# Binder design against the recombination-associated protein RdgC

Target, RdgC from Pseudomonadota: MWFKNLKIYRLSAPWALNGDQLEECLARFAYQGGNNLEMQSLGWISPRENGLLAHTLNGQILLTLRAEKKLLPTTVVNQVAKARAQEIEEQQGYKPGRKQMKEIKERVTDELLPKAFSIYRDTRVWIDTVNHWLVIDAAASAKADEVIGLLAKTIDPLPLDNLYVEQSPAAAMTGWLAADEAPANFSIDQDTELRASGESRAAIRYVKHSIDVDDVRRHIQSGKQCTRLAMTWADRVSFVLTESLDVKRVAPLDVLKENPDAATQNDDEKFDSDMTLMTGEVAKLLAELVDSLGGEKRV

Starting design, a 79-residue minibinder: EEEEEYDEEEYEEFEEQLKEQAREILKGFSKEEVEEEYELAKKNFDEDNFFFYILRMAKGLPPRFRKVIIDTIEEYLEE

Structure prediction before any mutation:
């Protein structure tokens, strides 16, 4: 259930869609998999295998986007197209021209796509209509941008804005390392990355190693800034904060993994319980993180 | 020079997806049919048979994906 990566956005207006309206919007862009004639397919799937494209609980909305890619090797397309071009040359008495060759490759591609292997990846989206968050479970910006692109088509207008904070994450993390002191309710863990400013972007990484404060301070004085910092929130959630204000490698600690009722819950009750726990804890984490970064910046 | 790579967890998910796709294709053939066609394909790849076509597709994939598909065929033959 837990999102592993948080690409964090703000809802810029109160959420206006009811459940039926949201389902209608999502249905227009529902995933249409199988034997289509496209190299890539993108669409909404049910988060719960219950036929609904959105799962809503206590003002929290969960969506799942599927992206499918056909694995059609260019060597195979070229080999088949070459054979077809030779057959056409025999029939028409001259070699296919440039336009005709393009048409041959397109037809071959259309013929082969239904037979190709494919891979897919699913991306979860969490919309918090109570605290006004939109969160995408993606490590890479390209993956998050793909989700936002379809969201904007699905929900028009999409009430979405970037999250801005008063103190840059790099400056804040650098200060916390230099002082050897995390903000209230946070602690600094053993993984960090410092990078030089400028085009070289030379980096020093500490991985599962006690941080020597004096060594870190020397790098900071030489002009490096902290670009990644492993932290724990409230002794309950570990994560890595990045200079781009992403929250990565999110993991609940043992105190949150214990559920005495887990053996007695059915799958639906467990899903809802896990979603309630995650969304409640992460919403608190995000609010306190923004406060530790000087609060939200007015734009 | 290379396109964006997937992380190791994503590769493992893709490999499981490819394994399941290969298994689904194999359900359309008896073990004897698979054994005959697979041995023939290793020696001579001249047939327009659907099974030969799948092997051609697999050979055109990155080595990790190709290995998963070929291993799945060999596992089917050992059952």
């Amino acid at each position: 259930m837990w999102f592993k990566n948080l690409k964090i956005y703000r809802l810029s207006a109160p959420w206006a869609l009811n459940g039926d309206q949201l389902e209608e919007c999502l249905a227009r862009f529902a995933y249409q998999g199988g034997n289509n004639l496209e190299m890539q397919s993108l669409g909404w799937i049910s988060p719960r295998e219950n036929g609904l494209l959105a799962h809503t609980l206590n003002g929290q909305i969960l969506l799942t986007l599927r992206a499918e890619k056909k694995l059609l090797p260019t060597t195979v397309v070229n080999q088949v197209a070459k054979a077809r071009a030779q057959e056409i040359e025999e029939q028409q008495g001259y070699k296919p021209g440039r336009k005709q060759m393009k048409e041959i490759k397109e037809r071959v591609t259309d013929e082969l796509l239904p037979k190709a292997f494919s891979i897919y990846r699913d991306t979860r989206v969490w919309i918090d209509t109570v605290n006004h968050w939109l969160v995408i479970d993606a490590a890479a910006s390209a993956k998050a941008d793909e989700v936002i692109g379809l969201l904007a088509k699905t929900i028009d207008p999409l009430p979405l804005d970037n999250l801005y904070v008063e103190q840059s994450p790099a400056a804040a993390m650098t200060g916390w390392l230099a002082a050897d002191e995390a903000p209230a309710n946070f602690s600094i863990d053993q993984d960090t990355e410092l990078r030089a400013s400028g085009e070289s972007r030379a980096a020093i990484r500490y991985v599962k190693h006690s941080i020597d404060v004096d060594d870190v301070r020397r790098h900071i004085q030489s002009g490096k800034q902290c670009t990644r910092l492993a932290m724990t929130w409230a002794d309950r959630v570990s994560f890595v904060l990045t200079e781009s204000l992403d929250v990565k490698r999110v993991a609940p600690l043992d105190v949150l993994k214990e559920n005495p009722d887990a053996a007695t819950q059915n799958d639906d009750e467990k899903f809802d319980s896990d979603m309630t726990l995650m969304t409640g804890e992460v919403a608190k984490l995000l609010a306190e993180l923004v406060d530790s970064l000087g609060g939200e910046k007015r734009v | 020079e290379e396109e964006e790579e997937y992380d190791e967890e994503e590769y493992e998910e893709f490999e499981e997806q490819l394994k399941e796709q290969a298994r689904e294709i194999l359900k359309g053939f008896s073990k004897e049919e698979v054994e005959e066609e697979y041995e023939l394909a290793k020696k001579n790849f001249d047939e327009d048979n659907f099974f030969f076509y799948i092997l051609r597709m697999a050979k055109g994939l990155p080595p990790r994906f190709r290995k998963v598909i070929i291993d799945t065929i060999e596992e089917y033959l050992e059952e």

The site combined a strand segment of the target (Ser118 to Arg121), a hydrophobic patch (Leu71, Leu72, Pro73, Val76, Leu112, Ala116 and Phe117) and several lysines. The starting binder laid helix 1 along the strand, while helix 3, the following loop and helix 4 covered the patch. All structures and binding effects described here were computed, and none was measured.

## Step 1: Q17I

With Q17I, the design was predicted to bind far worse than the starting sequence. Gln17, in binder helix 1, had rested against target Tyr120 and hydrogen-bonded to its backbone. The variant could not be placed reliably on the target. Isoleucine has no polar group in its side chain, so the lost hydrogen bond was a likely cause.

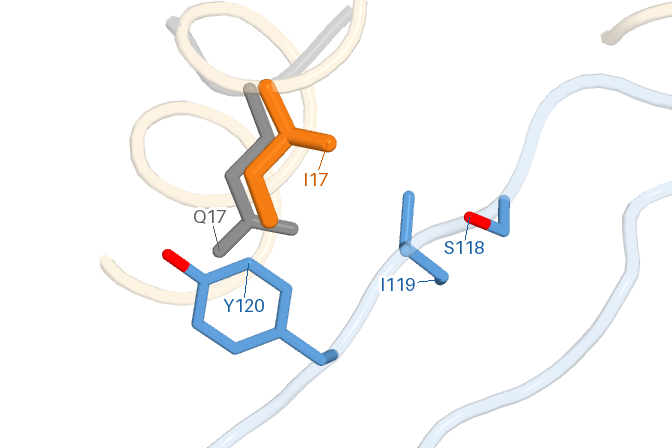
Q17I overlaid on the earlier pose near target Ser118, Ile119 and Tyr120, with the old side chain gray, the new one orange and target residues blue. Dashes in these pictures mark polar contacts in a single prediction; the text follows the consensus of the predictions, so the two can differ.

## Step 2: E4K/Q17D/L61A

The modelled interface deteriorated sharply under E4K/Q17D/L61A, and no dependable binding arrangement emerged. Binder Glu4 had no lasting contact, but Leu61, in the loop after helix 3, had covered target Leu71 and Pro73. Alanine offers much less hydrophobic surface, and aspartate is shorter than Gln17 and lacks its amide donor. Either loss could have mattered.

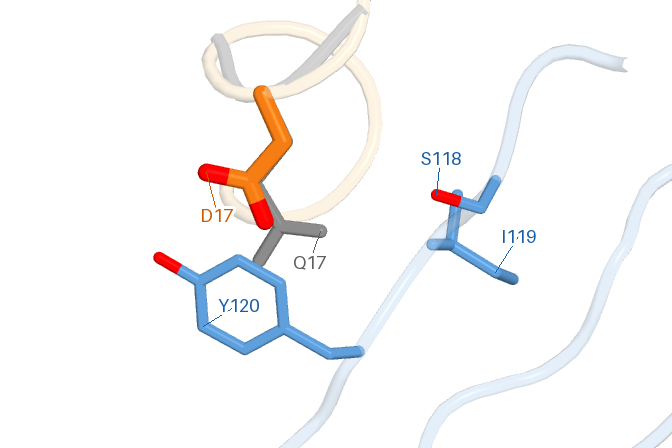
Q17D overlaid on the earlier pose beside target Ser118, Ile119 and Tyr120.

## Step 3: Q17F/Q21T/Y53I

Q17F/Q21T/Y53I was predicted to impair binding severely, leaving the binder's position uncertain. Like Gln17, binder Gln21 had reached the target backbone, bonding to Ser118 while lying against Phe117. Tyr53, in helix 3, had touched target Leu112 and Lys115. Removing both glutamines plausibly released helix 1 from the strand, although the changes could not be judged separately.

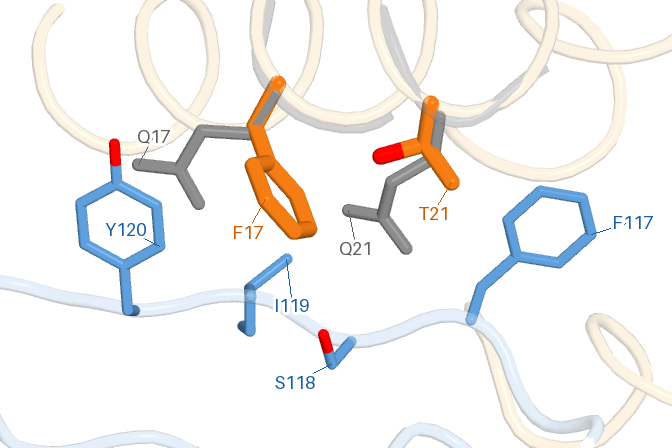
Q17F and Q21T overlaid on the earlier pose along target Phe117 to Tyr120.

## Step 4: F45K

F45K was predicted to improve binding, and the variant became the running best. Neither phenylalanine nor lysine at this binder loop position held a contact with the target. Elsewhere, the salt bridge from binder Glu10 to target Lys143 disappeared. The contacts did not explain the gain.

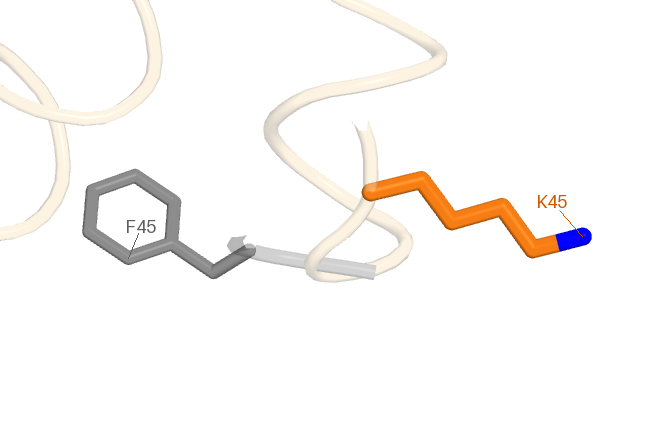
F45K, with the old binder overlaid on the new pose and no target residue close enough to draw.

## Step 5: E20N

Adding E20N left the modelled interface about as good as the running best, and the change was not kept. Position 20 in binder helix 1 had no persistent target partner as either glutamate or asparagine. The bridge from Glu10 to target Lys143 returned without a clear benefit, suggesting that it counted for little.

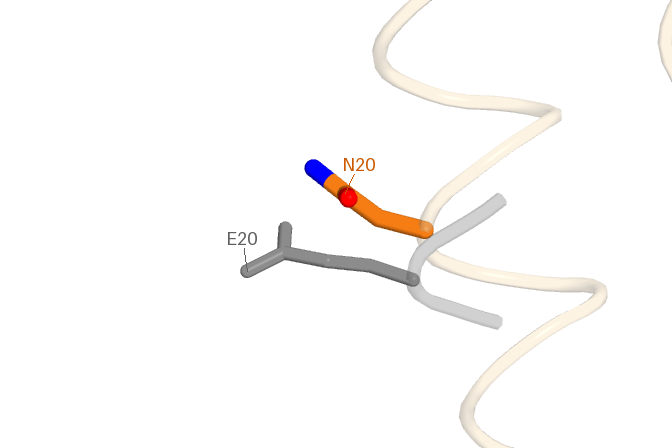
E20N, with no target residue close enough to draw.

## Step 6: N44G/D46M/Y53L

The modelled interface improved with N44G/D46M/Y53L, and all three changes joined F45K in the running best. Binder loop positions 44 and 46 stayed out of regular contact with the target. In helix 3, Leu53 took over the packing of Tyr53 against target Leu112. Binder Met57 gained contact with target Phe117, and Glu10 again paired with Lys143.

Leucine suits both a helix and an aliphatic partner, and it may have let helix 3 settle more closely. The loop changes could also have contributed, so no single change earned the credit.

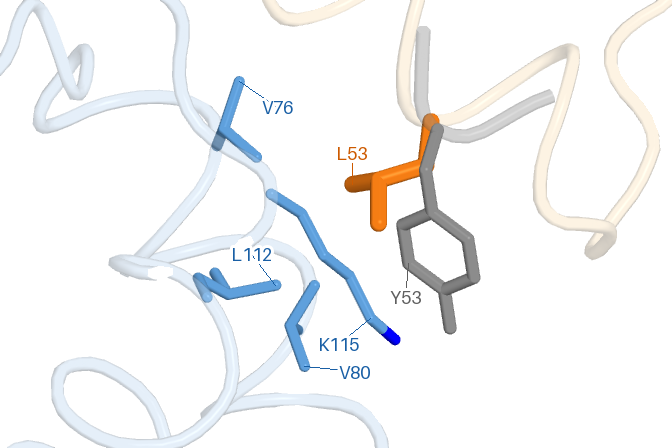
Y53L among target Val76, Val80, Leu112 and Lys115.

## Step 7: M57V

On its own, M57V was predicted to bind far worse than the running best. Met57, in binder helix 3, had nestled among target Leu72, Val76, Leu112, Ala116 and Phe117. Valine only grazed the patch and no longer reached Leu112 or Ala116. New contacts, including binder Ala22 with target Phe117 and binder Arg56 with target Val76, did not compensate. Methionine's long, flexible side chain apparently filled a space that the short, branched valine could not.

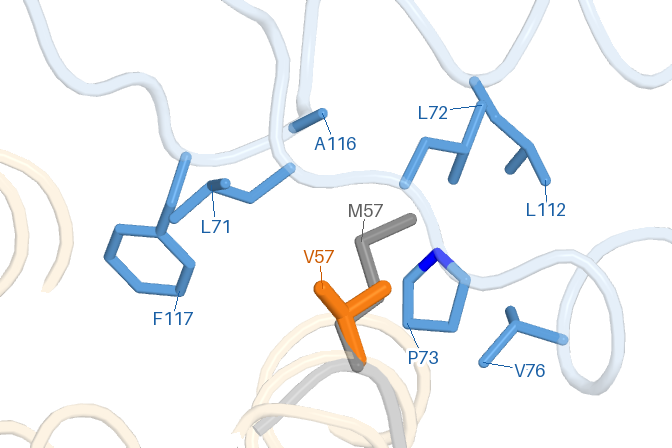
M57V beside target Leu71, Leu72, Pro73, Val76, Leu112, Ala116 and Phe117.

## Step 8: E5Q/Q17Y/L53V

A large predicted loss of binding followed E5Q/Q17Y/L53V, and the model found no convincing placement. Binder Glu5 had only brushed target Lys69 and Arg121, whereas Leu53 had sat against Leu112. Tyrosine at position 17 can form hydrogen bonds, but its rigid ring probably could not present a donor where glutamine had met the backbone of target Tyr120. Its effect was not isolated.

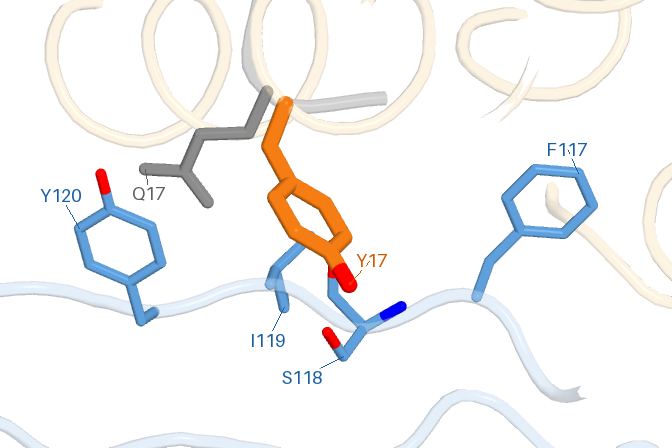
Q17Y overlaid on the earlier pose near target Phe117 to Tyr120.

## Step 9: Q17V/Q21S/M57V

Q17V/Q21S/M57V made the modelled interface deteriorate greatly, and the binder shifted. Val17 lay against target Arg121 instead of Tyr120. Ser21 contacted target Ile119 and the backbone of Tyr120, replacing the contacts of Gln21 with Phe117 and Ser118. Val57 kept only a faint touch on target Leu71.

Binder Asp7 and Glu9 formed salt bridges with target Lys248 and Arg228, respectively, while those to Lys4 and Arg121 were lost. Shortening these three side chains appeared to let helix 1 slip along the strand.

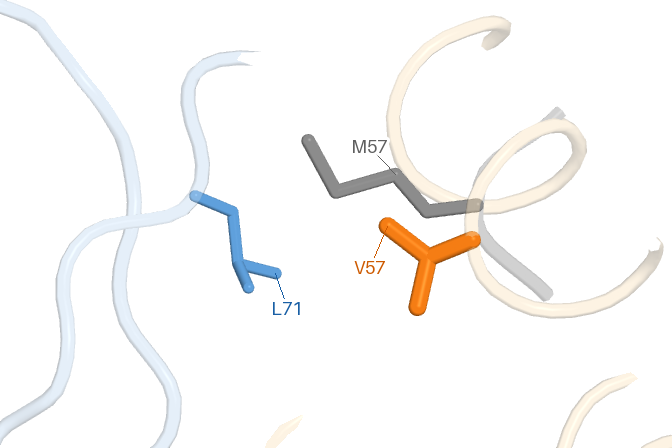
M57V near target Leu71, with the old binder overlaid on the new pose.

## Step 10: E9D

Predicted binding was essentially unchanged by E9D, so the running best retained Glu9. In binder helix 1, aspartate made the same salt bridge to target Lys4 as glutamate had. The flexible lysine could presumably accommodate the shorter acid.

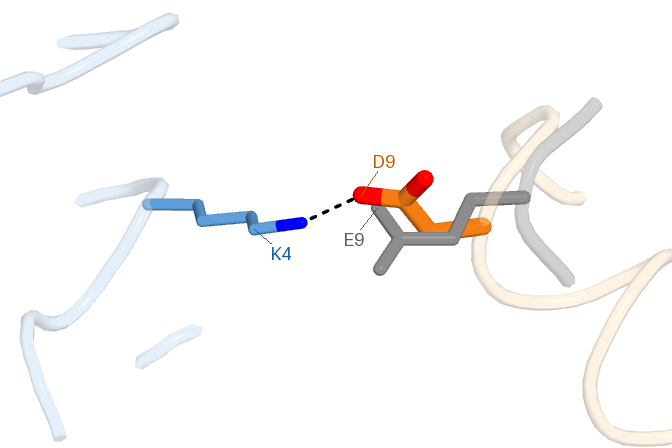
E9D next to target Lys4.

## Step 11: E9D/F14A/L53P

The E9D/F14A/L53P variant was predicted to bind much worse. Asp9 still paired with target Lys4 and had been neutral alone, which pointed to the other changes. Phe14, in binder helix 1, had spanned target Ile119, Tyr120 and Arg121, but alanine reached only Ile119. Pro53 lost contact with target Leu112, and binder Phe50 came away from Lys115. Proline lacks a backbone NH and may have distorted helix 3, compounding the loss of the aromatic ring.

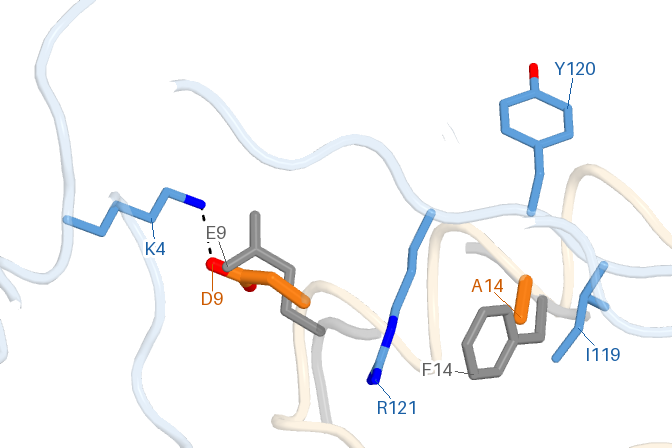
F14A and E9D with target Lys4, Ile119, Tyr120 and Arg121.

## Step 12: R56V/F65Y/I69L

R56V/F65Y/I69L was predicted to impair binding and was not adopted. In binder helix 3, the hydrogen bond from Arg56 to target Gln79 gave way to packing of Val56 against Val76. In helix 4, Tyr65 and Leu69 preserved the contacts with target Leu71 and Phe117, respectively. Binder Leu18 and Leu61 also gained contacts with target Leu71 and Pro73. The missing hydrogen bond was the most visible cost, though the helix 4 changes may have shared responsibility.

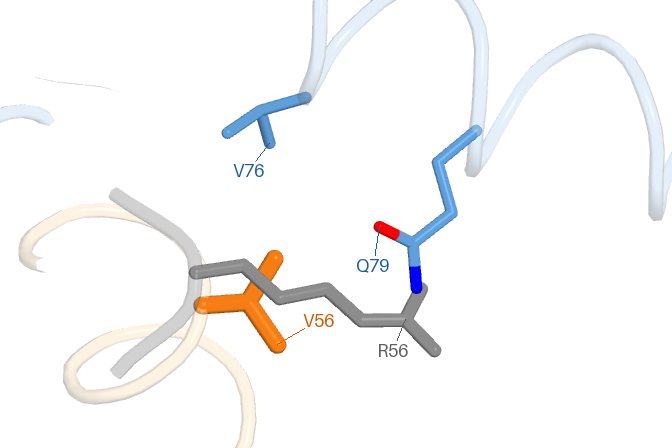
R56V beside target Val76 and Gln79.

## Step 13: F14A/Q21N/S30T

Under F14A/Q21N/S30T, the modelled interface deteriorated heavily and the binder took up a different pose. Ala14 retained none of the contacts Phe14 had made with the target strand. Asn21, like serine earlier, met target Ile119 and the backbone of Tyr120 rather than Phe117 and Ser118. Binder loop position 30 had no regular partner before or after. Keeping an amide at position 21 did not preserve the alignment here, perhaps because it was shorter or because Phe14 was gone.

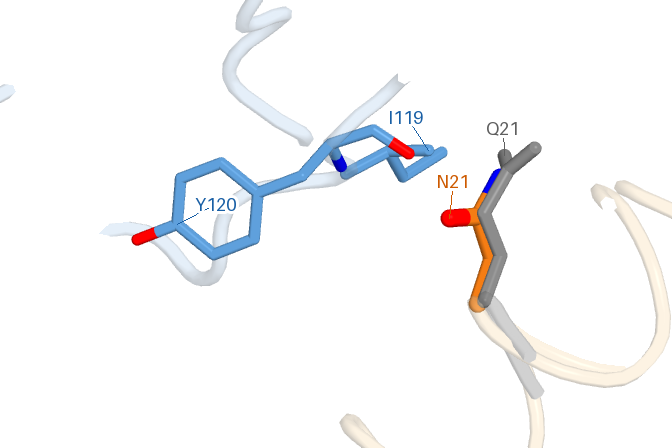
Q21N near target Ile119 and Tyr120, with the old binder overlaid on the new pose.

## Step 14: E9F/Q17R/M57K

The design carrying E9F/Q17R/M57K was predicted to bind far worse, with no trustworthy pose. Phe9 removed the charge that had paired with target Lys4, and Arg17 replaced the amide at Tyr120 with a longer, charged group. Lys57 resembles methionine in length, but burying its charge in the target's hydrophobic patch would probably be costly. Any of these could have contributed.

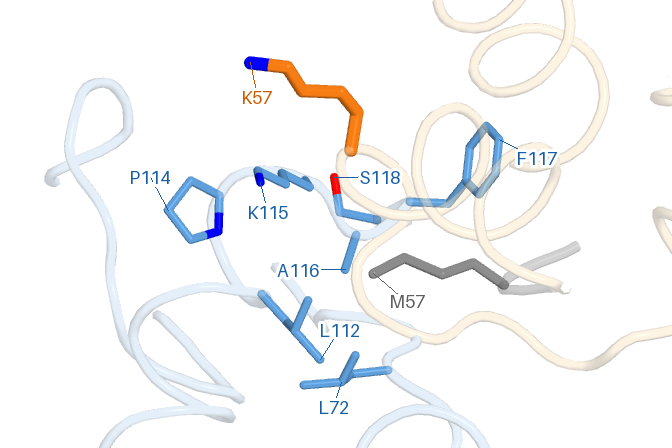
M57K overlaid on the earlier pose near target Leu72, Leu112 and Pro114 to Ser118.

## Step 15: R56F/A58I/L61D

R56F/A58I/L61D was predicted to impair binding greatly, and the binder's placement became unreliable. Phe56 could not supply the hydrogen bond Arg56 had made to target Gln79. Ala58, in binder helix 3, had just skimmed target Phe117, where isoleucine may have been too bulky. Asp61 put a charge where leucine had covered target Leu71. The individual effects remained unresolved.

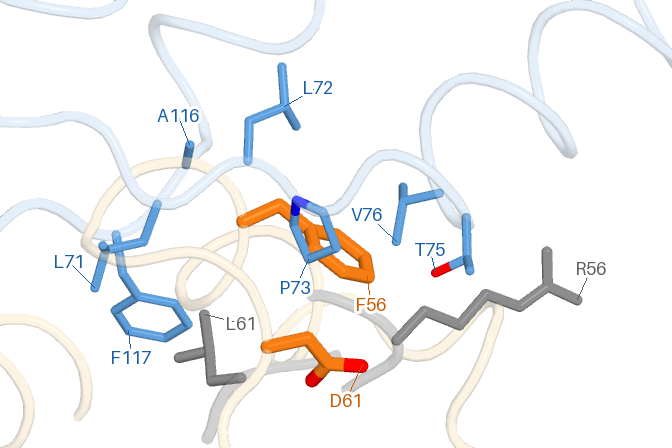
R56F and L61D overlaid on the earlier pose near target Leu71, Leu72, Pro73, Thr75, Val76, Ala116 and Phe117.

## The final design

The best design overall came from step 6 and carried N44G/F45K/D46M/Y53L. It had a confidently modelled interface and was predicted to bind far better than the starting design.

Final sequence: EEEEEYDEEEYEEFEEQLKEQAREILKGFSKEEVEEEYELAKKGKMEDNFFFLILRMAKGLPPRFRKVIIDTIEEYLEE

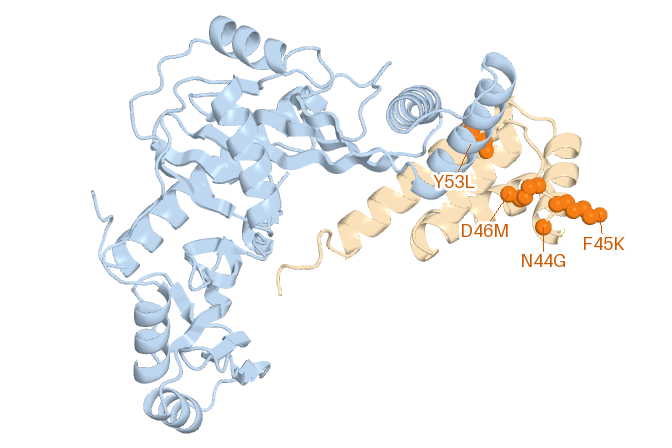
The final complex, with the target pale blue, the binder pale orange and side chains that differ from the start as orange spheres.

## What the target wants from a binder

The predictions favored glutamine at binder position 17, bonding to the backbone of target Tyr120, and a long, flexible hydrophobic residue at position 57, filling the patch around Leu72, Val76, Leu112 and Phe117. Single changes supported both preferences.

Combined changes, which were less conclusive, favored keeping the aromatic Phe14 and the long amide of Gln21 along the strand, Leu53 against target Leu112, Arg56 at Gln79 and Leu61 on Leu71. Binder Leu18, Ile25, Ile54 and Ile69 surrounded target Phe117 with hydrophobic side chains. Either acid served at position 9, opposite target Lys4. The predictions also favored the altered binder loop at positions 44 to 46, for reasons the contacts did not reveal.

They argued against replacing Gln17, shortening the side chains at positions 14, 21 and 57, putting proline in helix 3, or introducing charge against the hydrophobic patch.